Designing a minibinder against a Chloroflexota thioesterase family protein

The starting design was a 72-residue minibinder that laid its first strand alongside a strand of the target, a thioesterase family protein from Chloroflexota. All structures and effects on binding described here were predicted by computation, not measured in a laboratory.

Target sequence: MSRRITLPADHVRQLPIDHQFTIPESYLDEMGHMNIRWYMALFNEGVGPFLQRIGLTDAYFAEKEGGVFALEQFLRYLAEVHVGETVTVRGRLLGRSAKRLHFMQFIVNETNNNVACIMEVLNSHANLHTRRTSLYPPHLQANIDALLAQHNQLDWAAPISGMIQP

Starting design: GNYFGVYIEYIEEGDKSYFRVTAYYYYEDEDGEDKVLKETEEVEITPDLDQLDVYFRFDEEEIELFVSASLH

Predicted complex (target, then binder):
Amino acid sequence: MSRRITLPADHVRQLPIDHQFTIPESYLDEMGHMNIRWYMALFNEGVGPFLQRIGLTDAYFAEKEGGVFALEQFLRYLAEVHVGETVTVRGRLLGRSAKRLHFMQFIVNETNNNVACIMEVLNSHANLHTRRTSLYPPHLQANIDALLAQHNQLDWAAPISGMIQP
Amino acid sequence: GNYFGVYIEYIEEGDKSYFRVTAYYYYEDEDGEDKVLKETEEVEITPDLDQLDVYFRFDEEEIELFVSASLH
């Protein structure tokens, strides 16, 4: 079993940009390295635009009928990112059930042409009134399936970790 | 190369809920063999908990991990 991750940035660039950002000096820790917490912040900036593609929009959440929460997240910090480098966040659906969404987000360093960080996520839909897990509404299920079909056409394997039970 | 991973899991046990956060450090030793270090912390979820902040250290290497988990 190989611990190495070989994922060309060009493969990930087939996915849309969900967020783009150039690393400012304020992201450095006292040692001059980008603090690990900022990788999570970048993923958070990208998750909204990503989920909008399947209808999980601000308008949907404002209706307060449904929400999502993370059950499992697995982050792999593959390479450092430095001040002045530009990164993009991109997302790929991996699978779904009636209540759950399995996806992966990537931070691509556009300056260095590598994948700097990968986050594999399992989310659950929830009813915000009962605070219990719930089914995705049928129109969201349809949107999820449509985007999943598009992502399943990609000619590269997402580096699924085996850590997450979809 | 060497890298680390972070696994975050939401757990319900009876009436309690908590986050189990496991940090992994993947490296190749002097003999070329793949190795991993592992550390786990748990944080109980209370009504006042807004964010999850967990710090890990592996031997003499310091990994400062700021983990933000959505509670909504």

Binder residues F4, V6, I8 and Y10 formed backbone hydrogen bonds with target Y77, L75, Q73 and L71, respectively. Beside this pairing, binder Y7 and Y24 rested against target F74 and M163. Binder Y3, E28 and D34 met the target's N-terminal loop, while L65 and F66, on the binder's fifth strand, reached I36 and R37 on a target helix. Each step below changed the best design so far, called the parent.

1. The first substitution was Y to I at position 7, on the binder's first strand. The tyrosine had hydrogen-bonded to target E72 and packed against E72, F74 and M163. The variant ranked far worse. Isoleucine kept the contacts with target F74 and M163 but lost those with E72, and binder E9 now lay near that like-charged glutamate. A short, branched side chain probably covered this surface less well than a ring.

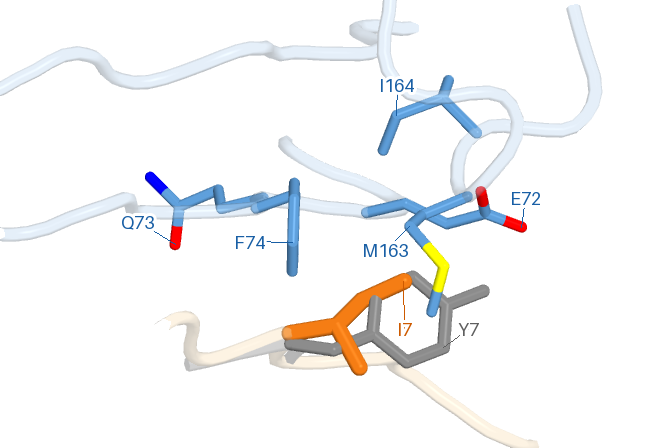
Y to I at position 7, with the old side chain in gray, the new one in orange, and target E72, Q73, F74, M163 and I164 in blue. These views use one predicted model apiece and draw its polar contacts as dashes; the text counts only contacts that most of the models share.

2. This step changed I to E at position 8, where the isoleucine had paired its backbone with target Q73 and packed against it. Predicted affinity decreased sharply. The binder could not be placed reliably on the target, so its new contacts were unknown. Glutamate favors strands less than isoleucine does and is costly to shield from water, and either property could have disturbed the pairing.

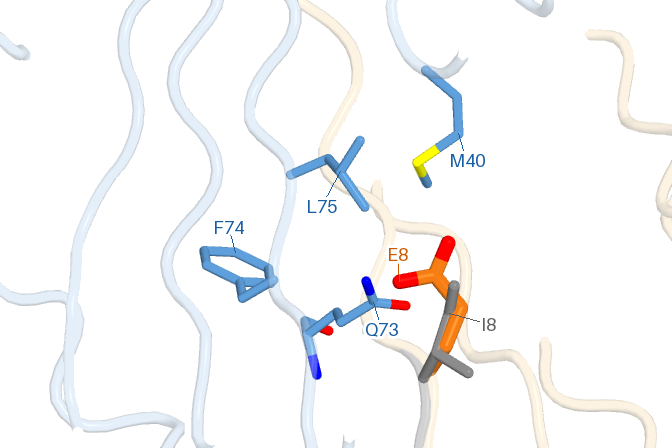
I to E at position 8, overlaid on the parent's pose beside target M40, Q73, F74 and L75.

3. On the binder's second strand, Y to W at position 24 replaced a ring that had rested on target F74 and M163. The substitution was predicted to be strongly deleterious. No dependable binding arrangement emerged. The larger indole may not have fitted the space beside binder Y7, which shared the same target residues.

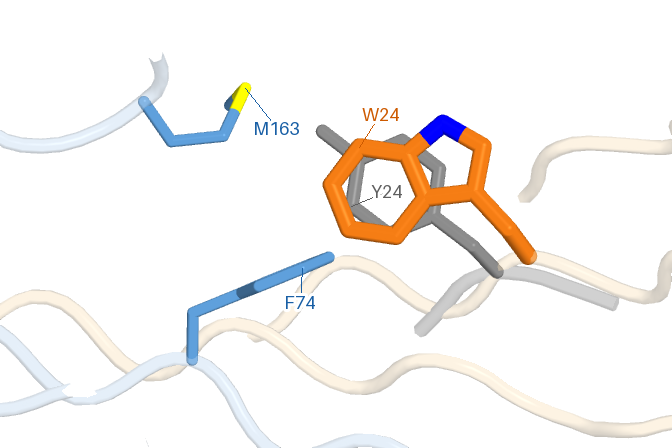
Y to W at position 24, with target F74 and M163.

4. Further along that strand came Y to H at position 26, whose tyrosine had only grazed target R3 and F74. This design ranked much worse than the parent. Histidine made no consistent contact with the target, but losing such light contacts hardly explained the result. The tyrosine may have supported the binder's own fold.

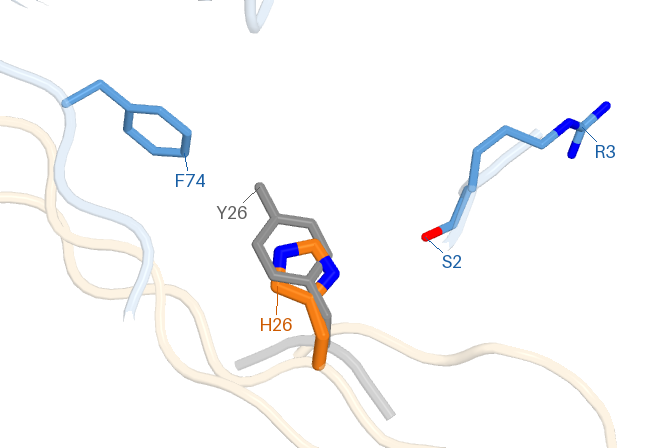
Y to H at position 26, near target S2, R3 and F74.

5. The substitution E to K at position 64 reversed a charge on the binder's fifth strand, where the glutamate had just brushed target I36. It was computed to be highly unfavorable. The placement of the binder became uncertain, and the parent's contacts offered no clear reason.

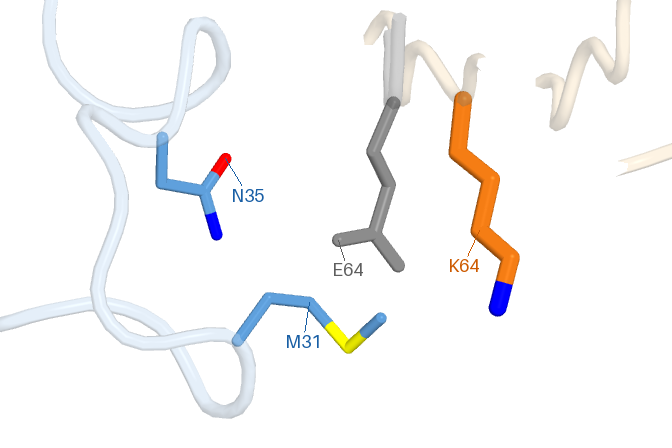
E to K at position 64, with target M31 and N35.

6. At the binder's N terminus, G to N at position 1 gave a side chain to a residue that had lightly touched target R4. Predicted affinity increased, and the variant became the parent. The asparagine used its backbone to hydrogen-bond to target R3, and binder Y3 gained packing against the same arginine, although binder Y10 lost its contact with target F69. Replacing the flexible glycine may have steadied the end of the chain against the target's loop.

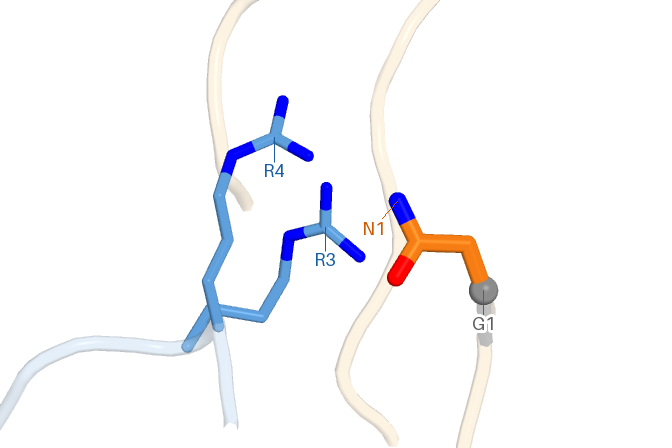
G to N at position 1, beside target R3 and R4.

7. Three first-strand substitutions came together: Y to E at position 3, Y to W at position 7 and I to L at position 8. Binder Y3 had hydrogen-bonded to the backbone of target R3 and packed against R3, I5, R76 and L78. Binder Y7 had contacted target E72, F74 and M163, and binder I8 had paired with target Q73. The combination was expected to reduce affinity greatly. The glutamate formed a salt bridge with target R76 and still touched L78, but lost R3 and I5. Tryptophan kept most of the old contacts, including a hydrogen bond to target E72, and leucine kept the backbone pairing. Loss of the ring at position 3 was a plausible cause, though no substitution was tested separately.

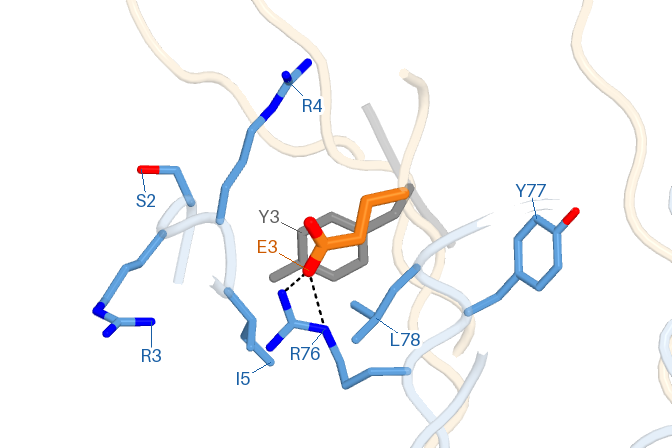
Y to E at position 3, among target residues including R3, I5, R76 and L78.

8. This step combined N to W at position 1, Y to F at position 3 and S to W at position 68. Binder N1 and Y3 had both hydrogen-bonded to target R3, with the tyrosine also packing against target R3, I5, R76 and L78. The serine, on the fifth strand, had skimmed target R37 and M40. The design ranked far below the parent. It had no trustworthy pose, so the possible cost of lost hydrogen bonds could not be separated from that of two bulky tryptophans.

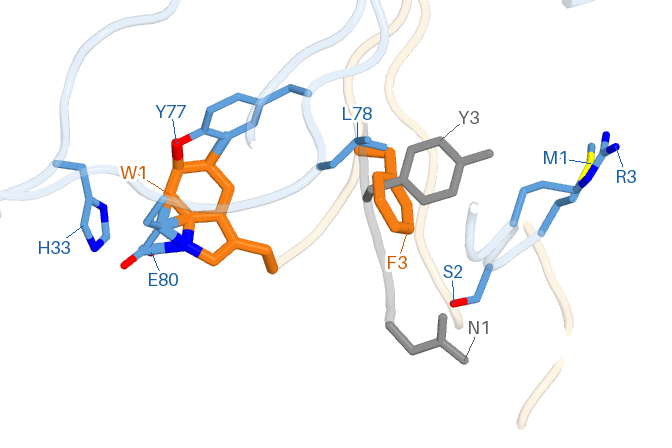
Y to F at position 3 and N to W at position 1, with target residues including R3, H33, Y77 and L78.

9. The substitution Y to F at position 7 removed the hydroxyl from a residue that had hydrogen-bonded to target E72 and packed against E72, F74 and M163. It was predicted to be beneficial and was carried forward. Phenylalanine retained that packing and added target Q73. Elsewhere, binder D34 gained a salt bridge with target R4, while binder E9 came close to the like charge of target E72. Set beside the isoleucine result, this suggested that the flat ring mattered more than the hydrogen bond, which may not have repaid the cost of taking a hydroxyl out of water.

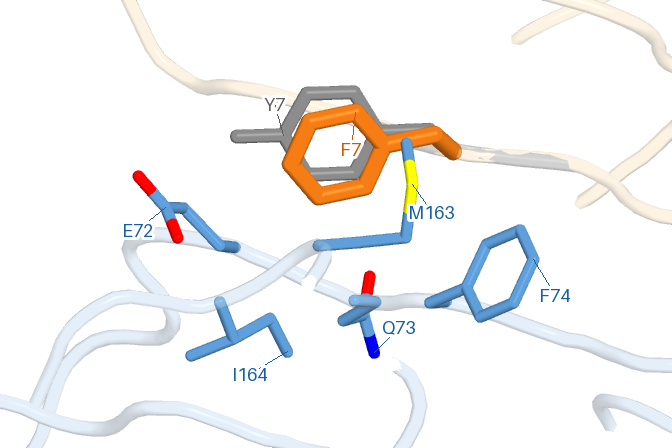
Y to F at position 7, with target E72, Q73, F74, M163 and I164.

10. Next, F to E at position 7 put a carboxylate where the ring had lain against target E72, Q73, F74 and M163. A large decrease in predicted affinity followed, and the binder's position could not be established. Glutamate probably suited neither the nonpolar surface of target F74 and M163 nor the negative charge of target E72.

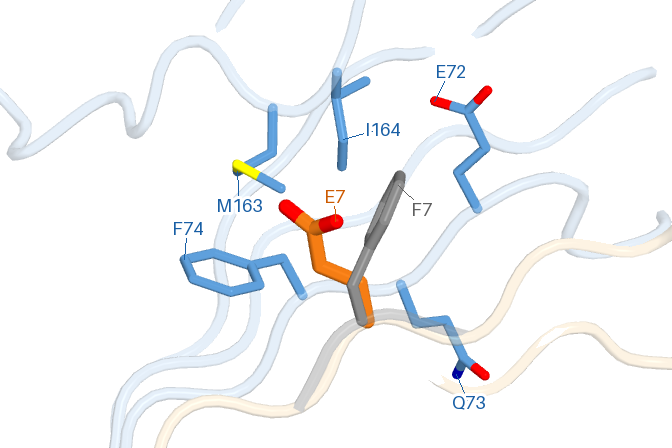
F to E at position 7, overlaid on the parent's pose with target E72, Q73, F74, M163 and I164.

11. This step joined I to S at position 8, Y to V at position 10 and Y to I at position 24. In the parent, binder I8 had paired with target Q73, binder Y10 had paired with target L71 and touched both L71 and, once again, F69, and binder Y24 had rested on target F74 and M163. The set was computed to be very unfavorable. No reliable complex was predicted. All three side chains became smaller, which may have removed packing around the paired strands, but their individual effects remained unknown.

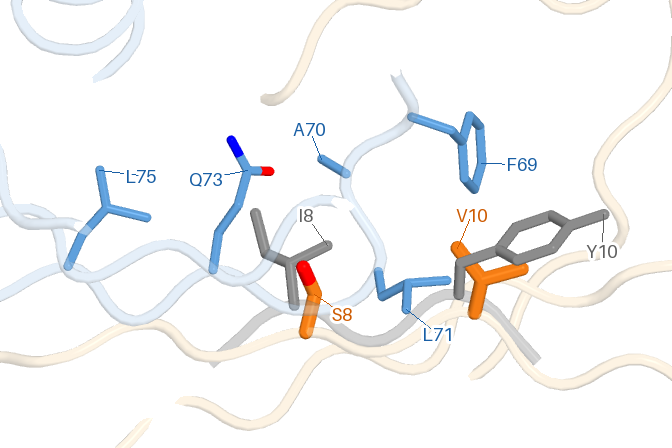
I to S at position 8 and Y to V at position 10, overlaid on the parent's pose near target F69, L71, Q73 and L75.

12. Another combination comprised E to K at position 9, F to Y at position 66 and H to N at position 72. The glutamate, on the first strand, had sat near target E72, the phenylalanine had grazed target N35 and I36, and the terminal histidine had made no lasting target contact. The variant ranked better and became the parent. Lysine packed against target E72 and formed a salt bridge with it, and binder F7 now also reached target I164. The new tyrosine only brushed target I36, and the asparagine found no steady partner. Turning a repulsion into an attraction was a plausible explanation, but the gain could be assigned only to the three substitutions together.

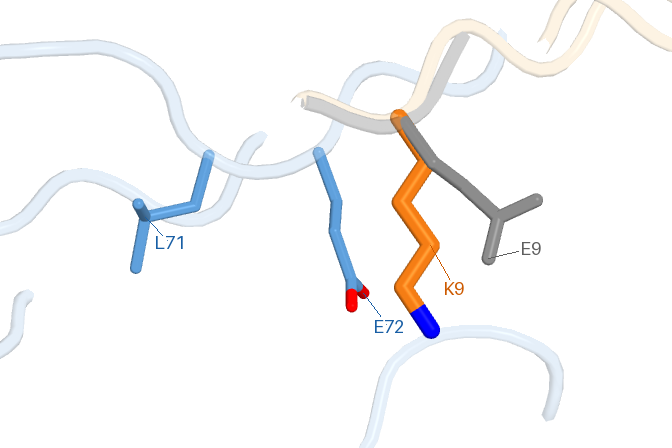
E to K at position 9, beside target L71 and E72.

13. With F to D at position 7, aspartate replaced a ring that by then touched target E72, Q73, F74, M163 and I164. The change was expected to reduce affinity severely. The binder adopted a different pose, in which the aspartate had no stable contact with the target. As with glutamate, an acid seemed poorly matched to a largely nonpolar patch bordered by a negative charge.

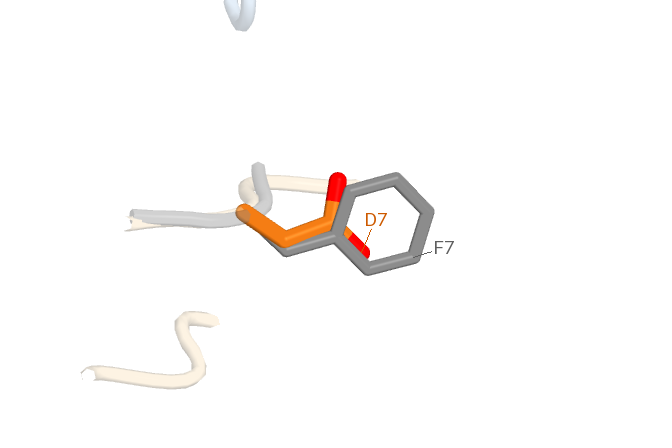
F to D at position 7, with the parent overlaid on the variant's pose and no target residue near enough to draw.

14. On the binder's fourth strand, R to Y at position 57 changed a residue that had made no persistent contact with the target. The substitution was predicted to be neutral, and the parent was retained. Tyrosine did not engage the target either, which probably explained why so different a side chain was tolerated.

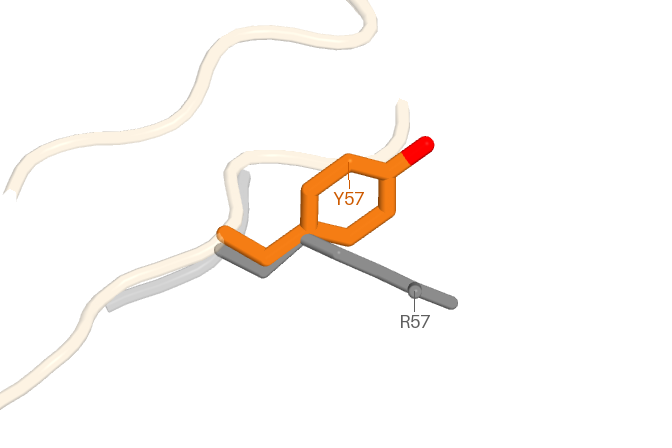
R to Y at position 57, with no target residue near enough to draw.

15. Back on the first strand, V to Y at position 6 enlarged a residue that had paired with target L75 and packed against target Y77. Predicted affinity decreased steeply. Yet the tyrosine kept the backbone pairing, packed against target I36, L75 and Y77, and hydrogen-bonded to Y77. These added contacts did not explain the outcome, although fitting a large ring into a valine's space may have introduced strain.

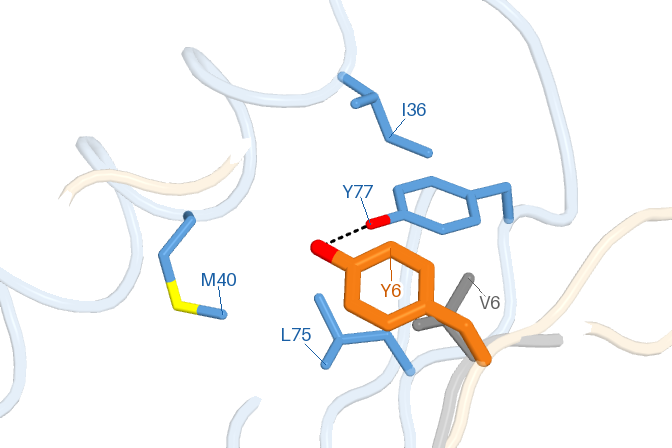
V to Y at position 6, with target I36, M40, L75 and Y77.

16. The substitution L to P at position 65 altered a fifth-strand residue that had leaned on target I36. It was predicted to be highly deleterious. Proline held no steady contact with the target. Because it lacks a backbone amide hydrogen and restricts the chain's geometry, it may also have distorted the strand.

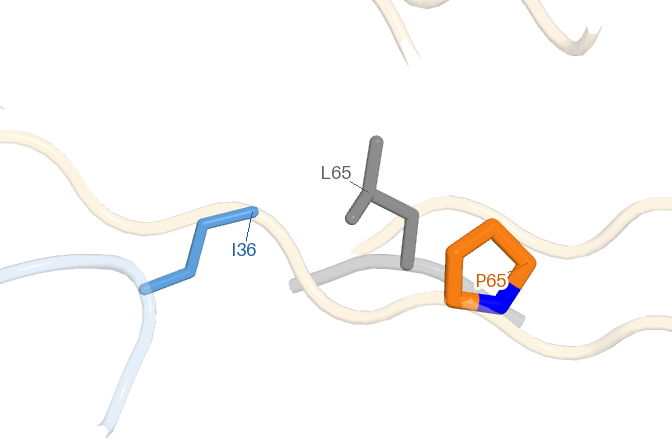
L to P at position 65, with target I36.

The best design overall came from step 12. It carried G to N at position 1, Y to F at position 7, E to K at position 9, F to Y at position 66 and H to N at position 72. It ranked far better than the starting design, and its interface was predicted with confidence.

Final design: NNYFGVFIKYIEEGDKSYFRVTAYYYYEDEDGEDKVLKETEEVEITPDLDQLDVYFRFDEEEIELYVSASLN

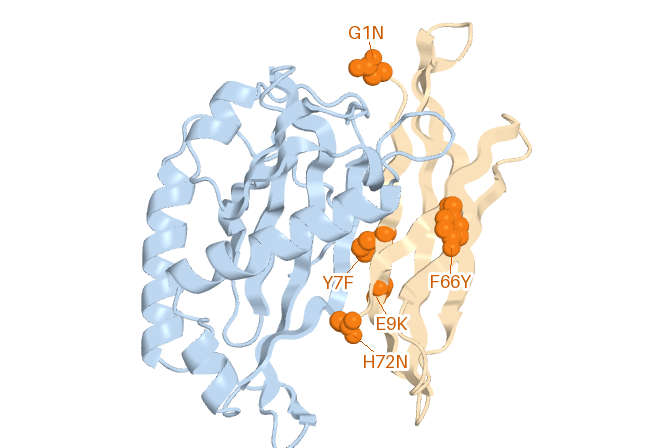
The whole final complex, with the target in pale blue, the binder in pale orange and the side chains that differ from the start as orange spheres.

For this target, the predictions favored a binder strand whose positions 4, 6, 8 and 10 paired with the target backbone from Y77 to L71, with β-branched V6 and I8 at its center. At binder position 7, phenylalanine did best of the residues tried, sharing the patch around target F74 and M163 with binder Y24. Lysine at position 9, favored as part of a combination, complemented target E72. Near the target's N-terminal loop, the predictions preferred asparagine to glycine at position 1, alongside the binder's aromatic Y3 and its acidic E28 and D34, which formed salt bridges with target R4. Binder L65 supplied nonpolar packing against target I36.

The predictions argued against acids at binder positions 7 and 8, loss of the ring at 7, bulkier rings at 6 or 24, and proline at 65. They also favored keeping binder Y26 and E64, where the replacements tried were costly even though the original residues had scarcely met the target.